# How mutations changed a minibinder's modelled fit to a bacterial mRNA interferase

The starting design was a strand-rich, 94-residue minibinder with no dependable resting place on its target, a bacterial mRNA interferase. Every structure and every verdict on binding here came from computation rather than experiment.

Target sequence: MTTPKQGDIYLVVLDPTIGTEMAKTRPGVIISNDHANKGSNRVSIVPITSSNVVKVYPFEVFLPAKSESSLTCDSKIACDQVRSIDKRRLLKKLGSVSYDTMEGIKAALRLHFAL

Starting binder: RRARRVELEIRRRDARGSRVLERLDRSEDDAEVYPLRGGRRQYFFDLPLRDRRVRYRAALGIALDARGRLLVAAISLAGRDSARRYRVSARLVD

This is the structural model for those sequences.
Amino acid sequence: MTTPKQGDIYLVVLDPTIGTEMAKTRPGVIISNDHANKGSNRVSIVPITSSNVVKVYPFEVFLPAKSESSLTCDSKIACDQVRSIDKRRLLKKLGSVSYDTMEGIKAALRLHFAL
Amino acid sequence: RRARRVELEIRRRDARGSRVLERLDRSEDDAEVYPLRGGRRQYFFDLPLRDRRVRYRAALGIALDARGRLLVAAISLAGRDSARRYRVSARLVD
């Protein structure tokens, strides 16, 4: 497996989970920096969902179908659902987000974490 | 005591350039406002956008520094368009 890089989209195993945590196997965006991605067994991700895309909050980023990935549905990147995961949860690279989309994710994270 | 105002400008970018979509002036009292350490503030707005590529409404979050200048903005849209095409400027006005 190649080293995951910031902005990469992977298919990610999220289970087990509790409560309102986003679960199942779904796409996620690597948000950890590449120095950490190279040097650790873990990465930080934000998951992608096609659910409830009509309502998109400031800590969510809308991702149109077939724009920057192989995703066939309109989706949103849930930047409030940050998760540190072991790299073994990463199943397959699906693509990468654009520079502008990654800047949107960074802005959403700064707002979510009040940075 | 008078509420301060937030001036907002939303621009849309495409291959031909950038154009102003909306200019808005909002009272601080009409926003969800969250004070932060160091005199910073977060504001959350629901905005009506008239671009046909935006299905309904935009949700906007901003952070301003102690002097009312923009630190970060995130605009969230539901529709066929990407939020990356939109730029937000904002400032606090006395």
């Amino acid at each position: 497996m190649t080293t995951p890089k910031q902005g990469d989209i992977y298919l990610v195993v999220l289970d087990p989970t509790i409560g309102t945590e986003m679960a199942k196997t779904r796409p996620g965006v690597i948000i950890s920096n590449d120095h950490a991605n190279k040097g650790s067994n873990r990465v930080s991700i934000v998951p992608i969902t096609s659910s409830n895309v009509v309502k998109v909050y400031p800590f969510e980023v809308f991702l149109p179908a077939k724009s920057e990935s192989s995703l066939t549905c309109d989706s949103k990147i849930a930047c409030d659902q940050v998760r540190s995961i072991d790299k073994r949860r990463l199943l397959k690279k699906l693509g990468s987000v654009s520079y502008d989309t990654m800047e949107g994710i960074k802005a959403a994270l700064r707002l979510h974490f009040a940075l | 005591r008078r509420a301060r105002r937030v001036e907002l400008e939303i621009r849309r970018r495409d291959a031909r350039g950038s154009r102003v979509l909306e200019r808005l002036d909002r009272s601080e009292d009409d926003a969800e406002v969250y004070p932060l350490r160091g005199g910073r503030r977060q504001y959350f707005f629901d905005l009506p956008l008239r671009d046909r590529r935006v299905r309904y409404r935009a949700a906007l979050g901003i952070a301003l520094d102690a002097r009312g200048r923009l630190l970060v903005a995130a605009i969230s849209l539901a529709g066929r368009d990407s939020a990356r095409r939109y730029r937000v400027s904002a400032r606090l006005v006395d």

Each variant was built on the running best, initially the starting design, and compared with it. Mutated residues always belong to the binder.

## Strands 1, 5 and 6

With Leu60 to Ser and Ala74 to Phe together, predicted engagement with the target faded. The pair removed a hydrophobic side chain from strand 5 and added a bulky ring to strand 6. Neither design had a reliable placement, so contacts could not explain the decline, and both mutations were dropped.

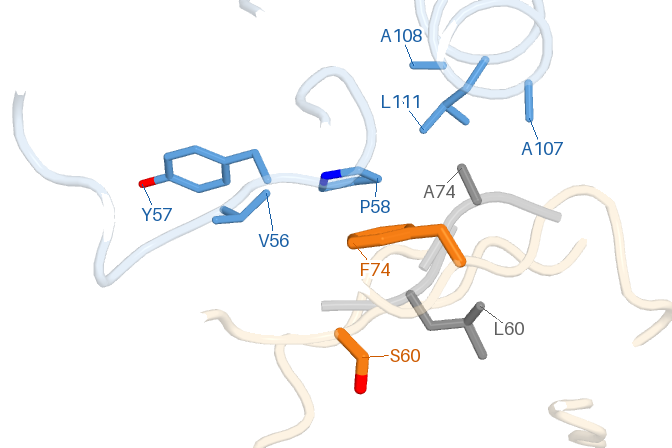
Leu60 to Ser and Ala74 to Phe with target Pro58, Ala107 and Leu111, showing old side chains in gray, new ones in orange and target residues in blue. Dashes in these pictures mark polar contacts in a single prediction; the text follows the consensus of the predictions, so the two can differ.

Asp14 to Ser versus the running best was a predicted tie. Removing this negative charge from strand 1 left the binder's placement unresolved, and Asp14 stayed.

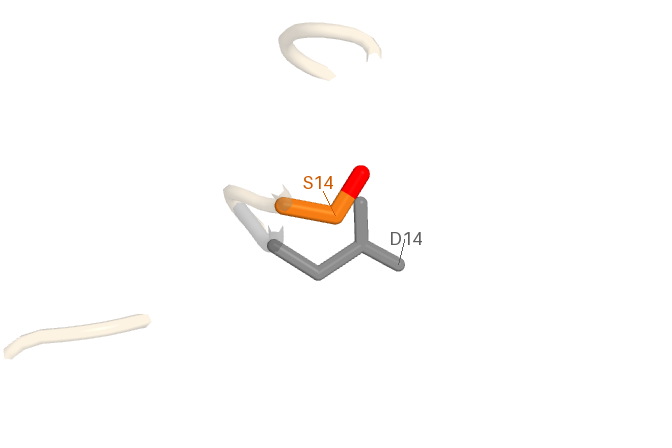
Asp14 to Ser, with the old binder overlaid on the new pose and no target residue close enough to draw.

Against the running best, Ala59 to Gly likely tied on binding too. Deleting a methyl group from strand 5 produced no dependable pose, so the mutation was not kept.

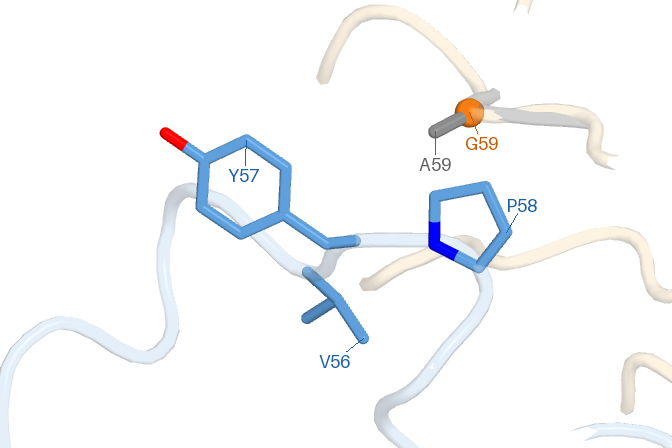
Ala59 to Gly with target Val56, Tyr57 and Pro58.

When Leu77 to Pro was introduced, predicted binding improved, and this became the running best. The binder now had a credible pose, although Pro77, in strand 6, made no lasting target contact. Proline restricts the backbone, so it may have helped indirectly by shaping the strand.

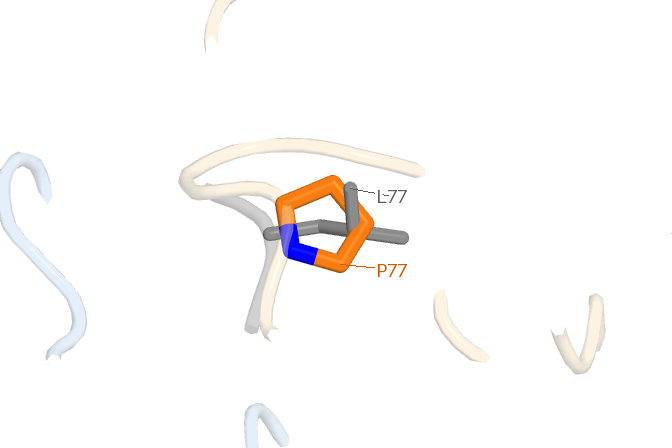
Leu77 to Pro, with no target residue close enough to draw.

## Strand 4, strand 6 and the adjoining loop

With Gln42 to Arg and Gly79 to Pro, predicted engagement fell sharply. Gln42, in strand 4, had hydrogen-bonded to the backbone of target Leu111 and rested against Ala114, while Gly79, in a loop, had grazed target Val53 and Phe62. The variant had no reliable pose. Replacing the amide or stiffening the loop could each have been responsible.

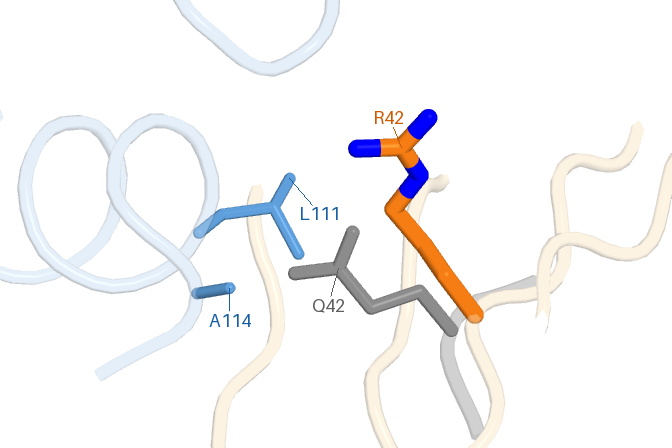
Gln42 to Arg with target Leu111 and Ala114, the variant overlaid on the earlier pose.

Ala74 to Trp versus the running best gave a large predicted advantage to the running best. Ala74 had nestled against target Pro58 and Ala107, and with tryptophan the placement became uncertain. A space suited to a methyl group probably could not take an indole ring.

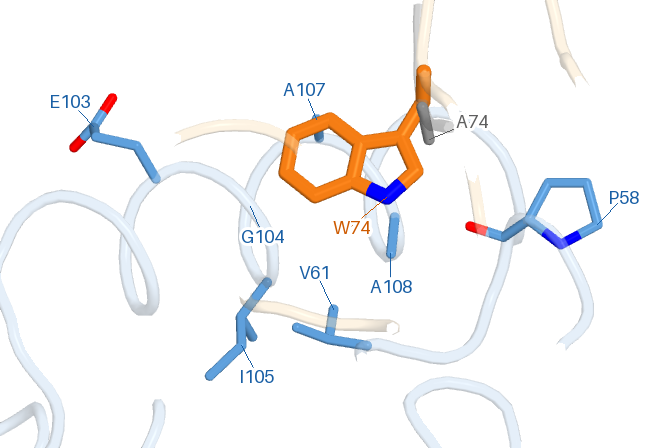
Ala74 to Trp with target Pro58, Val61 and Ala107, the variant overlaid on the earlier pose.

Against the running best, Gln42 to Ala with Ser82 to Leu likely lost on binding by a wide margin. Alanine could not supply the side-chain hydrogen bond to target Leu111, and leucine added bulk where the loop residue Ser82 had lain against target Phe62. Again no dependable pose remained. Gln42 looked valuable, but neither of its replacements was tested alone.

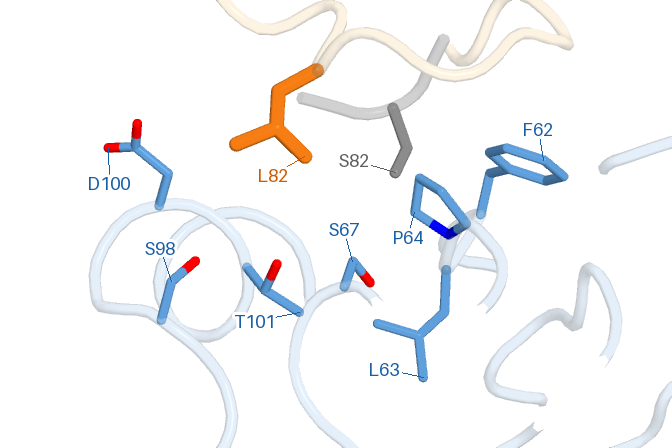
Ser82 to Leu with target Phe62, Leu63 and Pro64.

## Along strands 5 and 6

When Ala63 to Asn was introduced, modelled binding improved, and the mutation was carried forward. Ala63, in strand 5, had only brushed target Leu111. Asn63 packed against it and hydrogen-bonded to the backbone of target Arg110 and Leu115. A short amide plausibly suits this spot because it can satisfy exposed backbone groups where the target's helix ends.

Elsewhere, binder Gln42 gained packing against target Leu111, and the backbone of binder Leu71 bonded to target Arg110. The variant came out ahead despite losing a salt bridge from binder Arg13 to target Asp100.

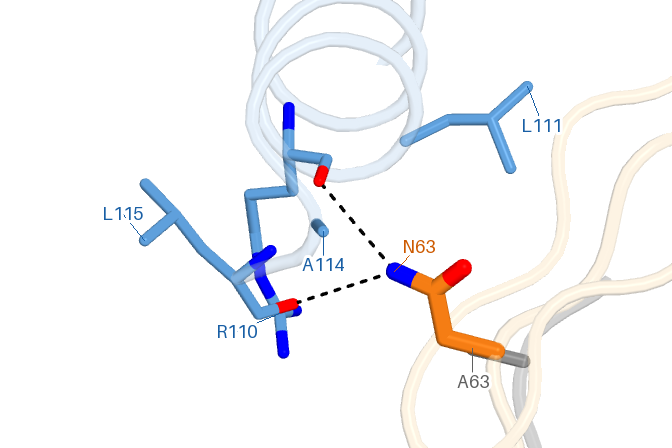
Ala63 to Asn with target Arg110, Leu111, Ala114 and Leu115.

With Val72 to Thr and Ala74 to Met, predicted engagement faded. Val72 had packed against target Ala107 and Arg110, whereas threonine met Arg110 and Leu111. Position 74 traded target Ala107 for Pro58, and binder Leu71 lost its backbone bond to Arg110. The longer methionine may have displaced strand 6, though threonine's added polarity could also have mattered.

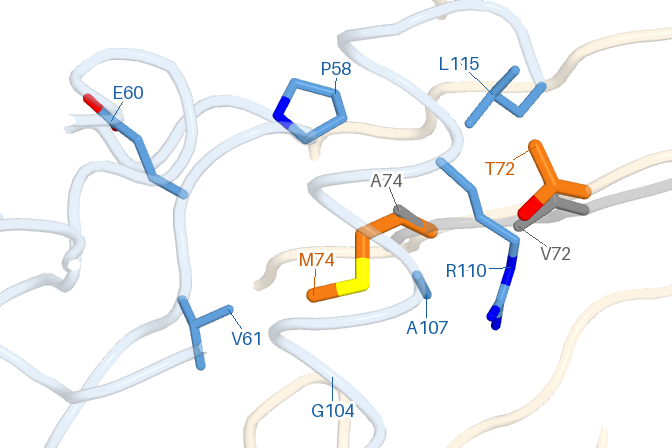
Val72 to Thr and Ala74 to Met with target Pro58, Ala107 and Arg110.

Ala73 to Ser versus the running best gave the predicted advantage to the running best. Both side chains merely skimmed target Ala107. Binder Phe44 lost its packing on target Pro58, while binder Ser76 gained a hydrogen bond to the backbone of target Val56, and binder Arg80 reached target Phe62 and formed a salt bridge with target Asp74. These mixed changes did not clearly explain the decline.

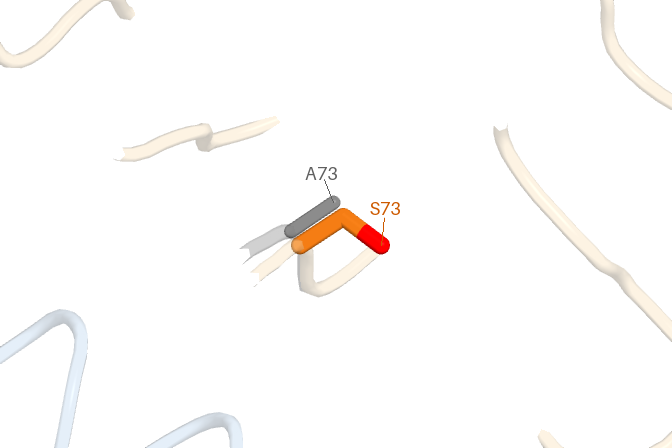
Ala73 to Ser, with no target residue close enough to draw.

Against the running best, Ala59 to Met with Val72 to Ala likely won on binding, and both were kept. Ala59 had touched only target Pro58, but methionine lay along Lys55, Tyr57 and Pro58. Ala72 retained target Arg110 and gave up Ala107. A flexible, nonpolar side chain covering more of the target loop was an appealing explanation, although the two mutations were not separated.

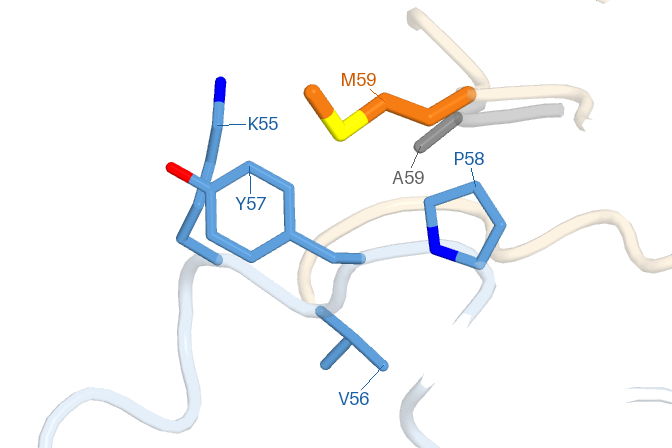
Ala59 to Met with target Lys55, Val56, Tyr57 and Pro58.

When Ser76 to Arg was introduced, predicted binding weakened. Ser76, in strand 6, had packed against target Val56 and Tyr57 and hydrogen-bonded to the backbone of Tyr57 and Glu60. Arginine kept all of that and added packing and a hydrogen bond at Pro58, while binder Arg80 gained a salt bridge to target Asp74.

However, binder Ala74 came away from target Ala107. The larger residue may have disturbed the strand's close fit, at a cost the extra contacts did not repay.

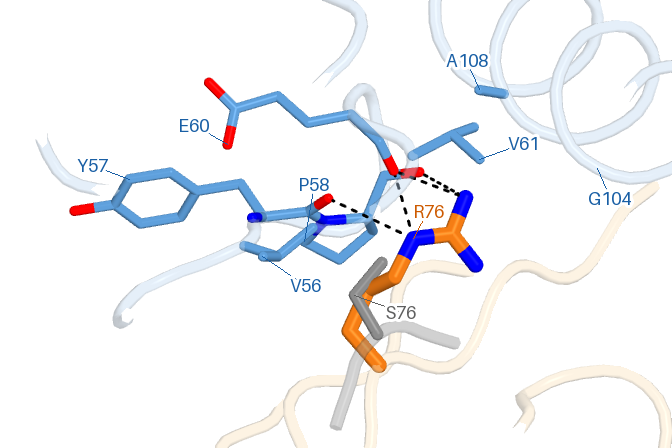
Ser76 to Arg with target Val56, Tyr57, Pro58 and Glu60.

With Gly61 to Ala and Ser82 to His, predicted engagement dropped steeply. Gly61, in strand 5, had sat in light contact with target Pro58 and Leu111, and Ser82 with target Phe62 and Pro64. Enlarging both left no trustworthy pose. Crowding at either site was plausible, since a light contact need not mean spare room.

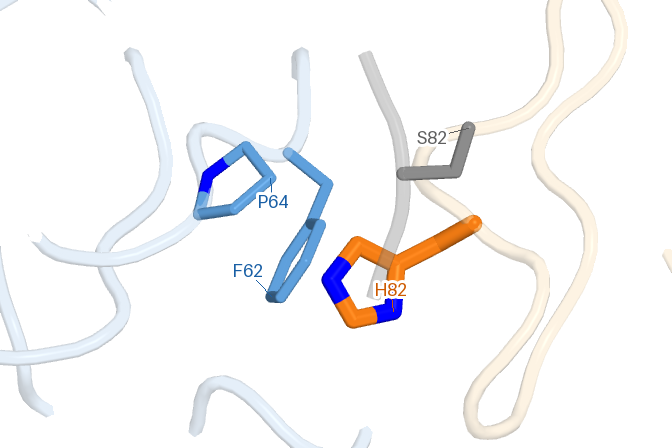
Ser82 to His with target Phe62 and Pro64, the variant overlaid on the earlier pose.

## Strand 1 and the region around target Leu111

Glu7 to Leu versus the running best gave the predicted advantage to the variant, which replaced it. Neither residue held a contact with the target, so the interface offered no explanation. Leucine favors strands more than glutamate does and may have steadied strand 1.

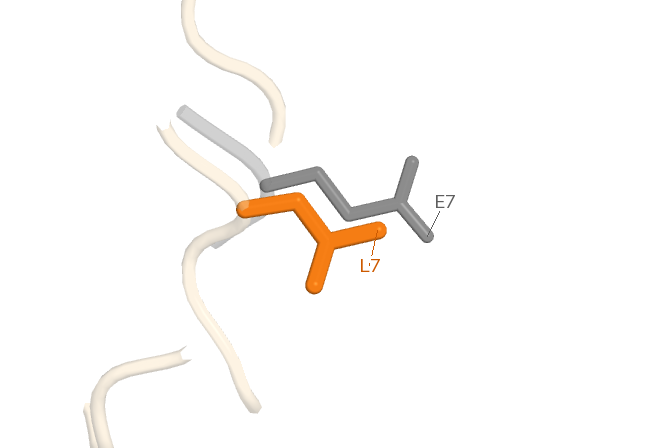
Glu7 to Leu, with no target residue close enough to draw.

Against the running best, Met59 to Ser with Asn63 to Tyr likely lost heavily on binding. Ser59 kept target Tyr57 and Pro58 but no longer reached Lys55. Asn63 had been bonded to the backbone of target Arg110 and Leu111, whereas Tyr63 bonded to that of Ala114 and packed against Ala114 and Leu115. Binder Arg40 lost its hydrogen bond to target Ala114, Gln42 its packing on Leu111, and Ala74 its packing on Ala107, suggesting a wider loosening.

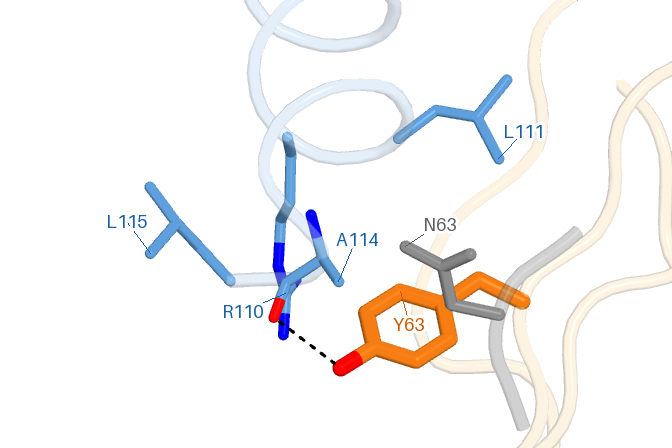
Asn63 to Tyr with target Arg110, Leu111, Ala114 and Leu115.

When Arg40 to Ala and Ile62 to Leu were introduced, computed binding improved, and both were carried forward. Ala40, in strand 4, gave up arginine's hydrogen bond to the backbone of target Ala114. Leu62, in strand 5, grazed target Leu111 just as isoleucine had, and binder Phe44 lost its packing there. The contacts did not account for the gain, but the Arg40 bond appeared dispensable.

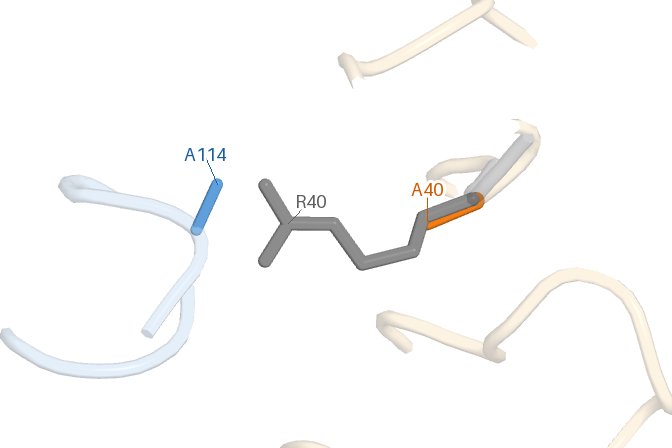
Arg40 to Ala with target Ala114.

With Arg13 to Asn, predicted engagement held steady, and the running best stayed. Arg13 had by then been only just touching target Asp100, and asparagine made no lasting contact, while binder Phe44 picked up target Phe59. This strand 1 charge seemed to contribute little.

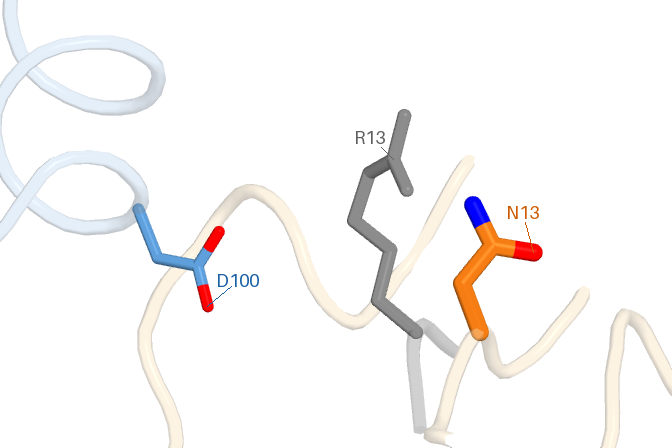
Arg13 to Asn with target Asp100.

Asn63 to Tyr alone versus the running best gave a large predicted advantage to the running best. Asparagine's backbone bonds to target Arg110 and Leu111 gave way to packing and a backbone bond at target His112, and the pose shifted. Binder Phe44 gained target Phe59, but Leu36 lost target Ala114, Gln42 its bond to Leu111, and Ala72 its packing on Arg110. Tyrosine was thus enough to cause a steep decline even with Met59 intact, probably because its ring could not fit where the amide had.

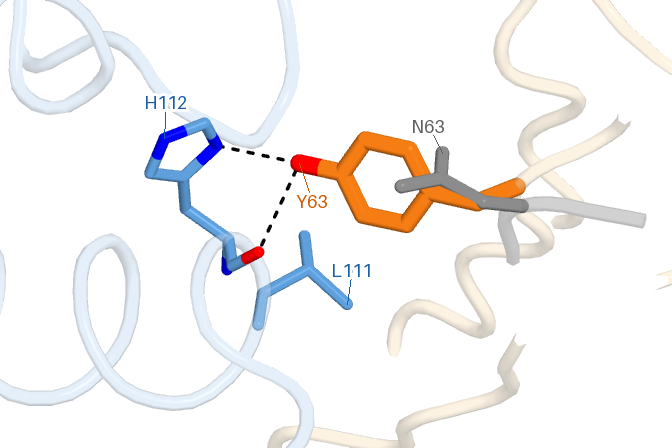
Asn63 to Tyr with target Leu111 and His112, the old binder overlaid on the new pose.

## The whole interface

The best design overall carried Glu7 to Leu, Arg40 to Ala, Ala59 to Met, Ile62 to Leu, Ala63 to Asn, Val72 to Ala and Leu77 to Pro. It was predicted to bind far better than the start, with a confidently modelled interface.

Final binder: RRARRVLLEIRRRDARGSRVLERLDRSEDDAEVYPLRGGARQYFFDLPLRDRRVRYRAMLGLNLDARGRLLAAAISPAGRDSARRYRVSARLVD

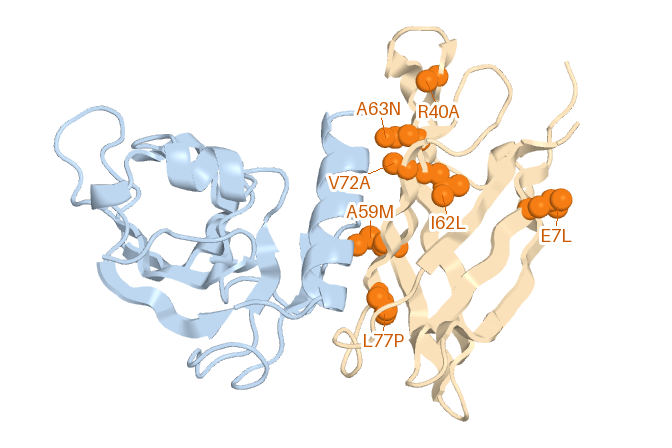
The final complex, with the target pale blue, the binder pale orange and side chains that differ from the start as orange spheres.

The predictions favored amides at binder positions 42 and 63, hydrogen-bonding to the target backbone at Arg110 and Leu111, with the clearest evidence for Asn63. Beside them they favored small side chains, with Ala72 against target Arg110 and Ala74 among target Pro58, Ala107 and Leu111.

Larger nonpolar residues suited the surrounding surface: binder Met59 along target Lys55, Tyr57 and Pro58, Phe44 on Pro58, and Leu36 on Ala114. Binder Arg85 hydrogen-bonded to target Thr101 and the Phe62 backbone and packed against Asp100, which formed a salt bridge with binder Arg87. Leu36, Phe44 and these arginines were never mutated, so their importance rested on modelled contacts alone. Pro77 and Leu7 were favored without steady target contact.

The predictions argued against tyrosine at binder position 63, bulk at 74, serine at 73 and arginine at 76. Replacing Gln42 or enlarging Gly61, Gly79 or Ser82 also looked risky, though those changes came only in pairs. Overall, the models favored a close fit of small side chains and backbone-binding amides over simply adding contacts.